The target was a WYL domain-containing protein from Spirosoma.

Target sequence: MMENSTLQKSLFFTIESAILDQRVIQINVQGAWRTLEPYQLGLSRQGSRKLTLYGYCRDRACVSRTNSRWQFFEIDQISRIELTTYSFLPHVSYSEQADLLHPVFFWVPTSVKACK

Starting nanobody, numbered sequentially along the chain: QVQLQESGGGLVQAGGSLRLSCAASGSIPDILRMGWYRQAPGKEREFVAGIGPGGAQRYADSVKGRFTISRDNDTVYLQMNSLKPEDTAVYYCAALFLRRGPPNSFTLYWGQGTQVTVSS

Modelled complex:
């Protein structure tokens, strides 16, 4: 695509779909592919106020010195995205991370009743 | 520049209803979402309801079953039924859009707000 806005809108709506459907995605950031469970899309509370994806990274390369797989990715730094066929259920620790994006536009629900 | 005009707030008894409107105008080719937020004194602004281009609706748990968001072109409505004193707040319309320019940016615009007061 030659138009930058078309790519940016495509990223936005693909991430929305993945969060709402709880689908695992792959994203390319700075030339490296990451496998991610996407949980929230919103504006960062601090700093640049940029549109930011909050998710759980499944790759070993994502582990920081704090040993956390919870990661933030500014949408401007994502060059490609692919939906996978895999789904995920929310991690038990997820609800503890709600304060870092404001407002949040899309999120995985923290209270899900069991379908029986 | 996007311009948001809210209307419909007021004073109402508990159990009553109000309907808020928000009209978006200006050069707005790339609206990605519109929605309603509210802010009570001393609290942070919180999400109430949102609607996307395909009509998908989302609600805060505290308003599910009582509030309904809808959209007609560039106007968004919030029907508020079974109002409670804890719904008292300033209600803000918000629009997220992709502003064209060097560089393009995802931009969130807010209306001026409309007061909703629910008395017991």
């Amino acid at each position: 695509m030659m138009e930058n806005s078309t790519l940016q809108k495509s990223l936005f709506f693909t991430i929305e779909s993945a969060i709402l459907d709880q689908r695992v995605i792959q994203i390319n950031v700075q030339g490296a592919w990451r496998t991610l469970e996407p949980y929230q899309l919103g504006l960062s509370r601090q700093g640049s106020r940029k549109l930011t994806l909050y998710g759980y990274c499944r790759d070993r390369a994502c582990v920081s010195r704090t040993n956390s797989r919870w990661q933030f990715f500014e949408i401007d730094q994502i060059s490609r995205i692919e939906l996978t066929t895999y789904s995920f259920l929310p991690h038990v620790s997820y609800s503890e991370q709600a304060d870092l994006l404001h407002p949040v536009f899309f999120w995985v629900p923290t209270s899900v009743k069991a379908c029986k | 520049q996007v311009q948001l005009q809210e209307s419909g707030g007021g004073l109402v008894q508990a159990g009553g209803s109000l309907r808020l409107s928000c009209a978006a105008s200006g050069s707005i080719p790339d609206i990605l979402r519109m929605g309603w937020y509210r802010q009570a004194p001393g609290k942070e602004r919180e999400f109430v309801a949102g609607i996307g281009p395909g009509g998908a609706q989302r609600y805060a748990d505290s308003v599910k079953g009582r509030f309904t968001i809808s959209r007609d072109n560039d106007t968004v409505y919030l029907q508020m039924n079974s109002l409670k004193p804890e719904d008292t707040a300033v209600y803000y319309c918000a629009a997220l859009f992709l502003r064209r320019g060097p560089p393009n940016s995802f931009t969130l615009y807010w209306g001026q707000g409309t007061q909703v007061t629910v008395s017991s």

Every structure and binding outcome here was predicted by computation, and none was measured.

The first variant paired p.Pro53Arg with p.Phe106Tyr. The binder's Pro53, in CDR2, had rested on target Phe13, and its Phe106, in CDR3, on target Gln8, Phe12, Leu51 and Ile75. Applied to this binder, the pair was predicted to be detrimental to binding. Arginine still reached Phe13, while tyrosine hydrogen-bonded to Gln8 but left Phe12. The binder's Arg33 also lost its salt bridge to target Glu16. Neither swap could be blamed alone, and the starting design remained the template for further swaps.

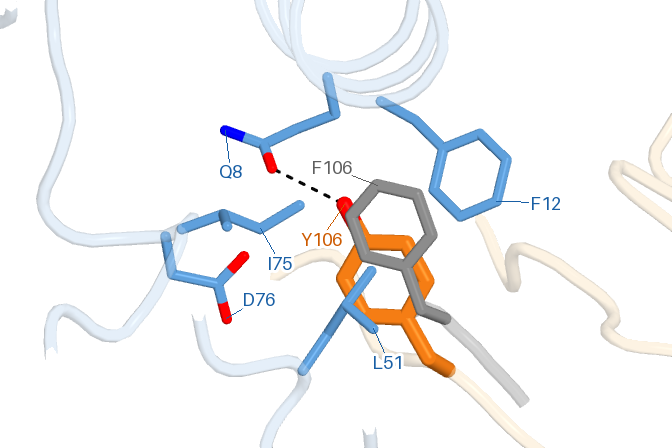
The p.Phe106Tyr swap near target Gln8, Phe12, Leu51 and Ile75, with the old side chain gray, the new one orange and target residues blue. Throughout, dashed lines are the polar contacts of just the one model drawn; the discussion ignores those that don't recur across predictions.

Next, p.Phe106Tyr was combined with p.Leu96Tyr, at a CDR3 leucine that lay against target Phe12 and Phe105. This variant showed greatly reduced predicted binding. No reliable complex emerged, so new contacts could not be read. Burying hydroxyls among hydrophobic side chains may have been costly.

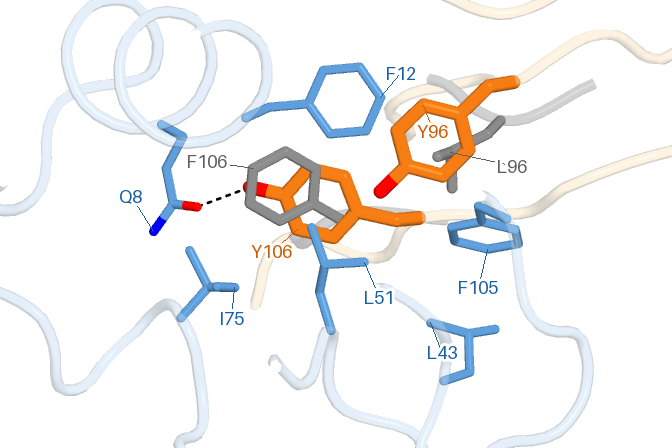
The p.Phe106Tyr and p.Leu96Tyr swaps near target Phe12, Leu43, Leu51 and Phe105.

Another variant carried p.Arg33Ile, p.Arg100Lys, p.Phe106Gly and p.Leu108Glu. Arg33, in CDR1, had touched target Phe12 and Phe106 and paired with Glu16. In CDR3, Arg100 had met target Ser5, Phe106 had occupied the patch around target Leu51, and Leu108 had covered target Leu43, Pro103 and Phe105. If these swaps were made, binding would probably be severely compromised. The model could not place the binder with confidence, plausibly because a ring had been removed and a charge brought to a nonpolar surface.

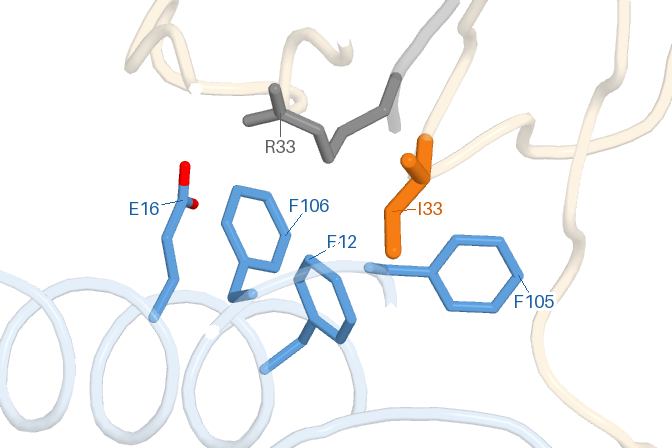
The p.Arg33Ile swap near target Phe12, Glu16, Phe105 and Phe106.

In CDR2, p.Gly52Ser was tried with p.Arg58Met. Gly52 had no steady partner, whereas Arg58 lay on target Leu20 and Trp107 and hydrogen-bonded to the latter's backbone. These swaps were predicted to be beneficial for binding. Ser52 hydrogen-bonded to target Glu16, and Met58 kept the nonpolar contacts while adding target Phe106. The binder's Arg33 traded Glu16 and Phe12 for target Phe105. A small donor beside the acid and an uncharged chain among aromatics both seemed apt, and this variant became the template.

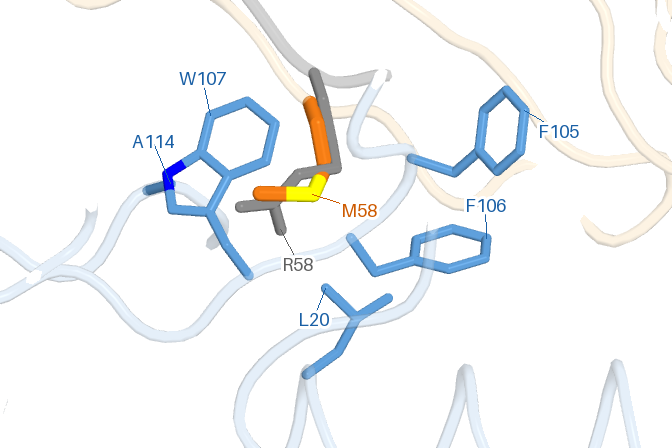
The p.Arg58Met swap near target Leu20, Phe106 and Trp107.

Then came p.Arg33Ile with p.Leu96Phe. Arg33 now touched target Phe105 and Phe106, with a hydrogen bond to the Phe105 backbone, and Leu96 still met target Phe12 and Phe105. The variant showed essentially unchanged predicted binding. Ile33 kept the packing without the hydrogen bond, and Phe96 extended to target Leu43 and Leu51. Gains and losses may have cancelled, and the template was kept.

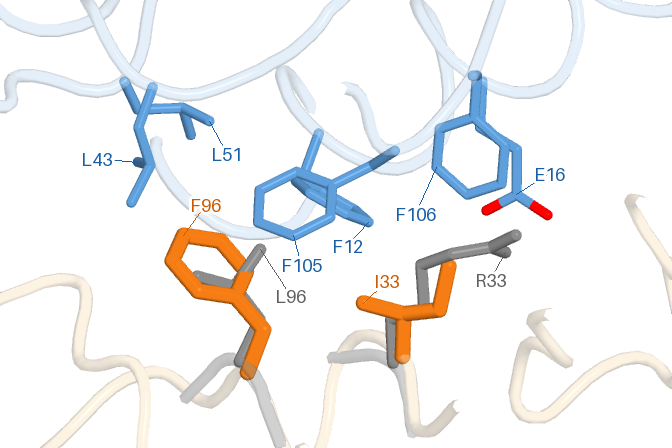
The p.Leu96Phe and p.Arg33Ile swaps near target Phe12, Leu43, Phe105 and Phe106.

The swaps p.Met58Trp and p.Phe106Gln replaced the methionine against target Leu20, Phe106 and Trp107, and the CDR3 ring against target Gln8, Phe12, Leu51 and Ile75. With both, binding would probably be badly compromised. No dependable pose was found. Tryptophan may have crowded its site, or glutamine may have been too polar for the other.

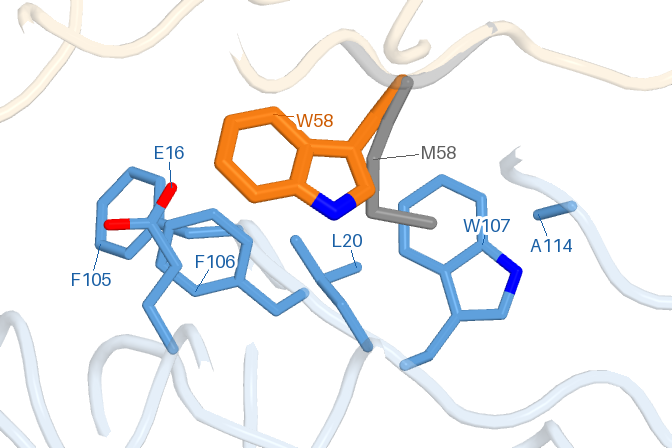
The p.Met58Trp swap, overlaid on the template's pose, near target Leu20, Phe106 and Trp107.

The next variant joined p.Leu32Lys to p.Gly101Asp. Leu32, in CDR1, had leaned on target Phe12 and Phe13, while Gly101, in CDR3, made no lasting contact. The pair was predicted to be highly detrimental, and the binder's placement became uncertain. Lysine would have put a charge on an aromatic helix face near target Lys9, although losing glycine could also have strained CDR3.

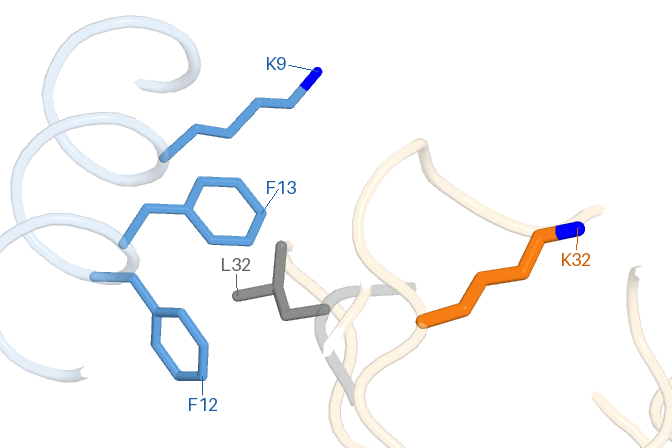
The p.Leu32Lys swap near target Lys9, Phe12 and Phe13.

Both p.Ser52His and p.Asn104Ile replaced hydrogen-bonding residues: Ser52 had bonded to target Glu16, and Asn104, in CDR3, to target Gln8. The variant showed sharply reduced predicted binding, with no trustworthy complex. Isoleucine cannot make a side-chain hydrogen bond, and histidine may have been too large for serine's place.

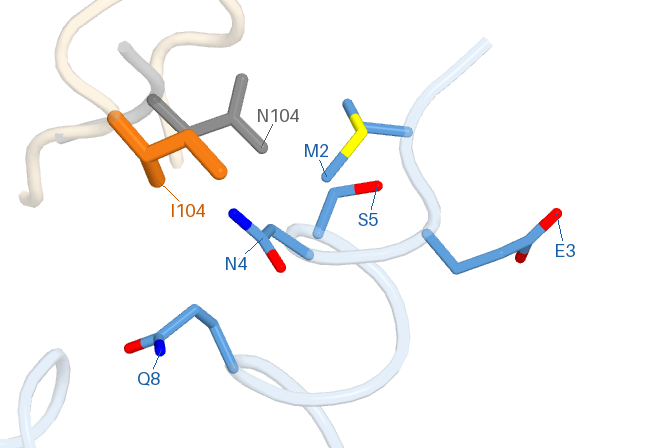
The p.Asn104Ile swap near target Asn4, Ser5 and Gln8.

With p.Leu32Gln and p.Ser52Gln, glutamine replaced the leucine on target Phe12 and Phe13 and the serine at target Glu16. If both were made, binding would probably suffer heavily. The prediction settled on no clear arrangement. Glutamine can donate hydrogen bonds, but it was perhaps too long at position 52 and too polar at position 32.

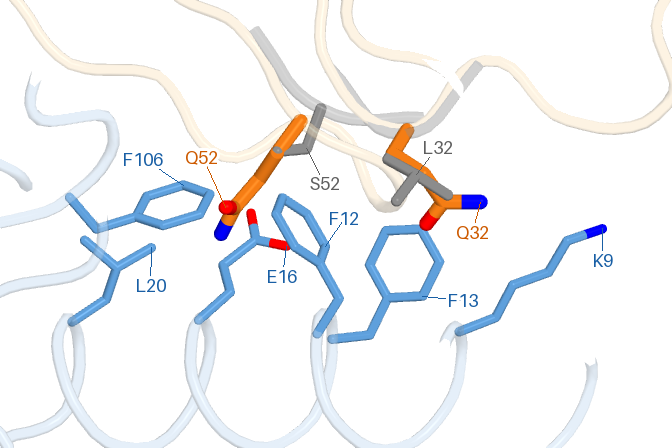
The p.Ser52Gln and p.Leu32Gln swaps, overlaid on the template's pose, near target Phe12, Phe13 and Glu16.

A broader variant combined p.Leu32Asp, p.Arg33Ser, p.Ser52Asp and p.Pro53Phe. The old residues had engaged, respectively, target Phe12 and Phe13, Phe105 and Phe106, Glu16, and Phe13. This set was predicted to be very harmful to binding, and it yielded no credible pose. Likely liabilities included lost nonpolar surface in CDR1 and repulsion between Asp52 and target Glu16.

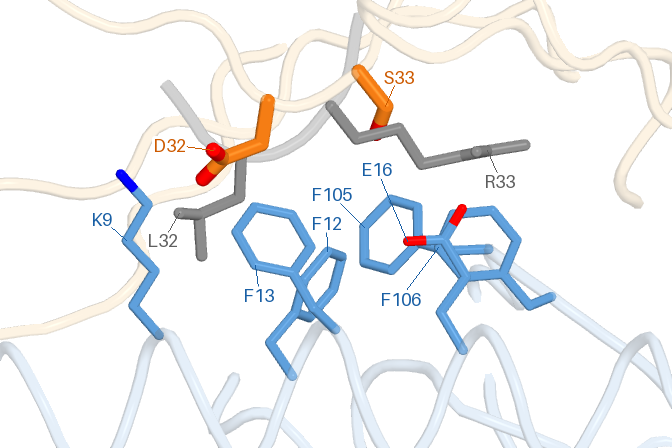
The p.Leu32Asp and p.Arg33Ser swaps near target Phe12, Phe13, Phe105 and Phe106.

Next, p.Leu32Ser accompanied p.Arg100Val. Leu32 had covered target Phe12 and Phe13, and Arg100 had hydrogen-bonded to target Ser5 while sitting near the like charge of Lys9. The variant showed far weaker modelled binding and could not be placed reliably. Every polar replacement of Leu32 had fared this way, suggesting a need for hydrophobic packing there, though none was tested alone.

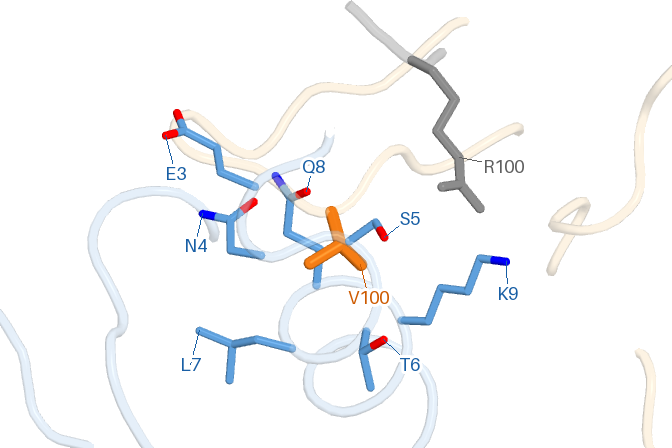
The p.Arg100Val swap, overlaid on the template's pose, near target Ser5, Gln8 and Lys9.

The following variant brought together p.Arg33Trp, p.Ala56Ser, p.Leu96Phe and p.Phe106Tyr. Arg33 had lain on target Phe105 and Phe106, and Ala56, in CDR2, had only grazed target Glu16 and Leu20. In CDR3, Leu96 and Phe106 had shared target Phe12, the former also touching Phe105 and the latter Gln8, Leu51 and Ile75. If these swaps were made, binding would probably be improved.

Trp33 packed on the same aromatic pair as arginine had, and Ser56 hydrogen-bonded to target Glu16. Phe96 spanned target Phe12, Leu43, Leu51 and Phe105, while Tyr106 left Phe12 and bonded to the target's Gln8 backbone. Framework Tyr37 gained a hydrogen bond to the backbone of target Val104. Tyr106 had appeared in poorer variants and Phe96 in a neutral one, so the credit belonged to the combination, which became the template.

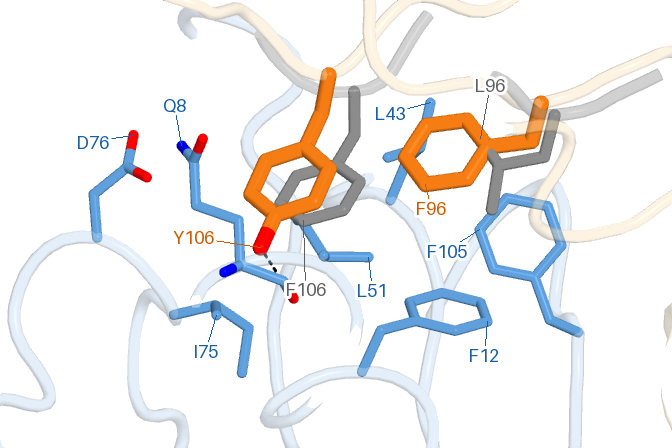
The p.Phe106Tyr and p.Leu96Phe swaps near target Gln8, Phe12, Leu43 and Leu51.

In CDR2, p.Gly54Thr and p.Tyr59Leu replaced a glycine with no steady contact and a tyrosine that merely brushed target Trp107. Applied to this binder, they were predicted to be beneficial. Thr54 packed on target Phe13 and hydrogen-bonded to Glu16, while Leu59 stayed peripheral. Threonine's methyl and hydroxyl plausibly suited a ring beside an acid, although its effect was not isolated. Both swaps entered the template.

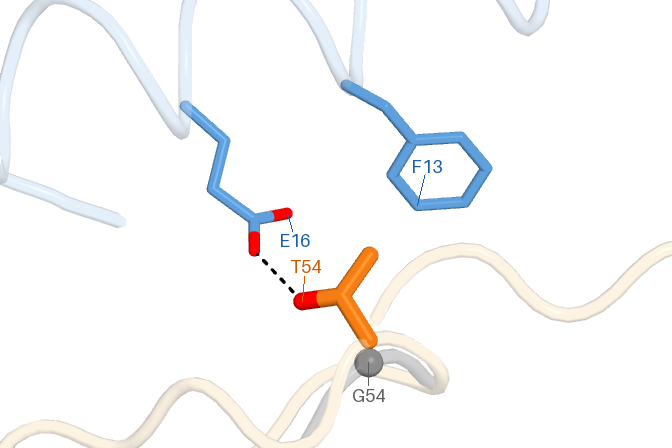
The p.Gly54Thr swap near target Phe13 and Glu16.

Within CDR3, p.Leu98Gly and p.Leu108Val shortened leucines that had touched target Ser5 and Gln8, and target Leu43 and Pro103, respectively. The variant showed reduced predicted binding. Gly98 made a backbone hydrogen bond to target Leu7, Val108 kept leucine's partners and added target Phe105, and Arg100 paired with target Asp76. However, Asn104 and Tyr106 lost their hydrogen bonds to target Gln8, and Tyr106 left target Ile75. The loop had apparently shifted at a net cost.

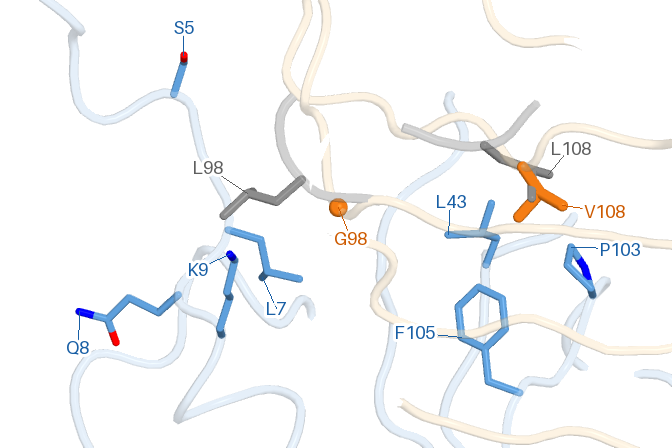
The p.Leu108Val and p.Leu98Gly swaps near target Leu7, Gln8, Leu43 and Pro103.

Another set comprised p.Leu32Val, p.Pro53Leu, p.Phe96Arg and p.Tyr106Trp. Leu32 had met target Lys9, Phe12 and Phe13, and Pro53 had shared Phe13. Phe96 and Tyr106 had covered the patch around target Leu51. With these swaps, binding would probably be gravely compromised. No convincing complex formed in the model. Arginine among hydrophobic residues was a likely culprit, though the other swaps could have contributed.

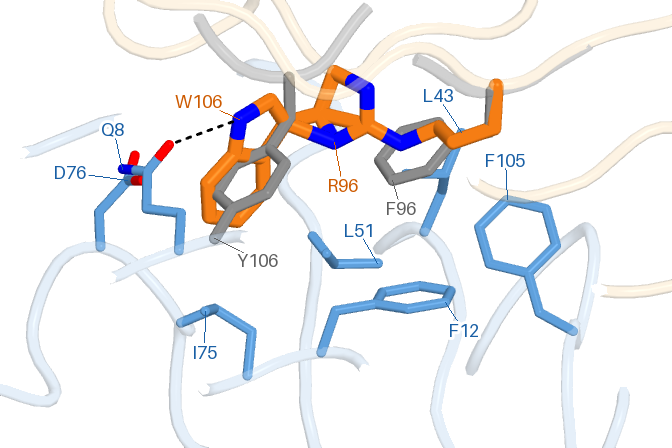
The p.Tyr106Trp and p.Phe96Arg swaps near target Phe12, Leu43, Leu51 and Ile75.

The swap p.Leu98Gly returned with p.Tyr106Leu. Leu98 had rested on target Ser5 and Gln8, and Tyr106 had engaged target Gln8, Leu51 and Ile75. The pair was predicted to be detrimental to binding. Gly98 held no steady contact, Leu106 reached only Gln8, and Asn104 again lost its hydrogen bond. The smaller side chains probably left this end of the interface underfilled.

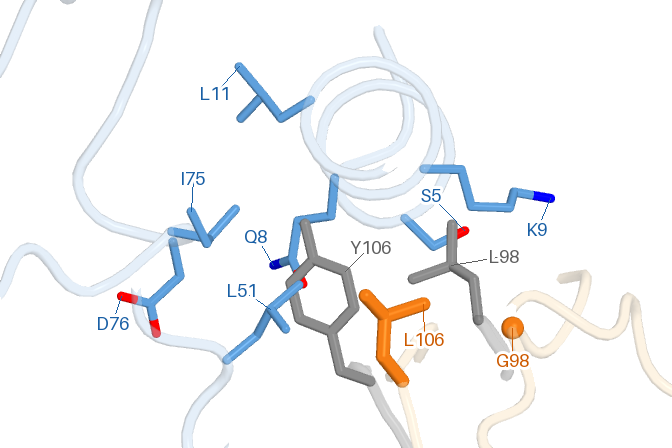
The p.Tyr106Leu and p.Leu98Gly swaps near target Ser5, Gln8, Leu51 and Ile75.

Next were p.Leu32Trp, at the leucine on target Lys9, Phe12 and Phe13, and p.Met58Val, at the methionine on target Phe106 and Trp107. This variant showed weaker predicted binding. Both new residues kept those partners, and Trp32 added target Gln8. Yet Asn104 lost its bond to Gln8, and Tyr106 bonded to that residue's side chain instead of its backbone. The indole may have disturbed its neighbours, but the contacts gave no clear explanation.

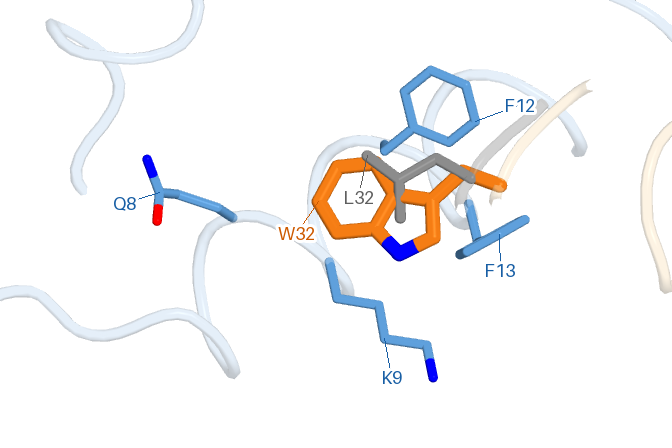
The p.Leu32Trp swap near target Gln8, Lys9, Phe12 and Phe13.

A further variant carried p.Asp30Gly and p.Ile31Gln in CDR1, with p.Ser56Ile and p.Leu59Met in CDR2. Asp30 had formed a salt bridge with target Lys9, and Ser56 a hydrogen bond with target Glu16. Ile31 and Leu59 had only skimmed target Phe13 and Trp107, respectively. If these swaps were made, binding would probably be greatly compromised. The salt bridge vanished, Ile56 met target Leu20 instead of Glu16, and Thr54 lost its hold on target Phe13 and Glu16. Gln31 and Met59 stayed marginal, so the lost polar pairings seemed the likelier cause.

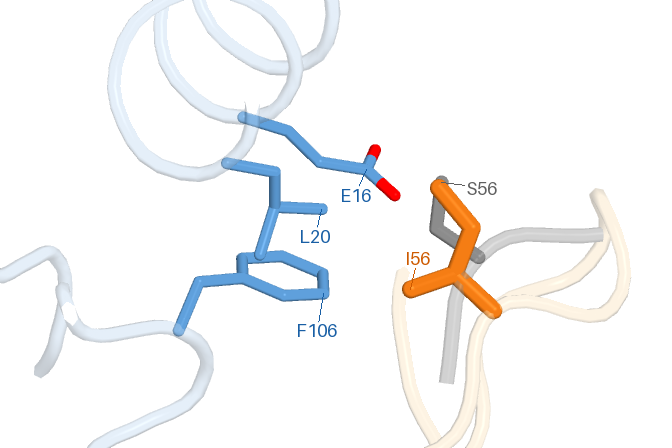
The p.Ser56Ile swap near target Glu16, Leu20 and Phe106.

The best design overall was therefore the last template, carrying p.Arg33Trp, p.Gly52Ser, p.Gly54Thr, p.Ala56Ser, p.Arg58Met, p.Tyr59Leu, p.Leu96Phe and p.Phe106Tyr. Its interface was modelled with confidence, and its predicted binding was far better than that of the starting design.

Final sequence: QVQLQESGGGLVQAGGSLRLSCAASGSIPDILWMGWYRQAPGKEREFVAGISPTGSQMLADSVKGRFTISRDNDTVYLQMNSLKPEDTAVYYCAAFFLRRGPPNSYTLYWGQGTQVTVSS

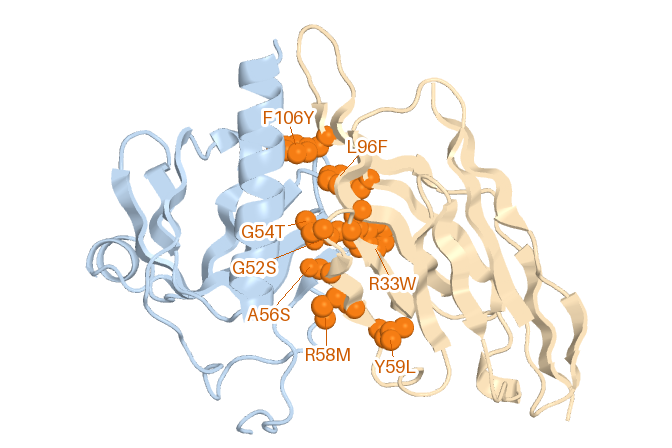
The whole final complex, with the target pale blue, the binder pale orange and side chains differing from the start as orange spheres.

For this target, the predictions favored broad hydrophobic cover. The binder's Phe96, Tyr106 and Leu108 together occupied the surface formed by target Phe12, Leu43, Leu51, Ile75, Pro103 and Phe105. Its Trp33, Met58 and framework Phe47 covered target Phe105, Phe106 and Trp107, with framework Tyr37 and Trp110 on target Pro103. Its Leu32 and Pro53 lay on the helix around target Phe13.

The favored polar contacts were specific: small hydroxyl side chains at binder positions 52, 54 and 56 for target Glu16, aspartate at 30 for target Lys9, and Asn104 and Tyr106 for target Gln8, with Leu98 packed alongside.

Since swaps always came in groups, the cautions applied to combinations. The predictions disfavored variants with polar or charged residues at binder positions 32 and 96, a larger or acidic residue at 52, glycine at 98, or no aromatic ring at 106. They also disfavored extra bulk or new contacts that came at the expense of the hydrogen bonds to target Gln8 and Glu16.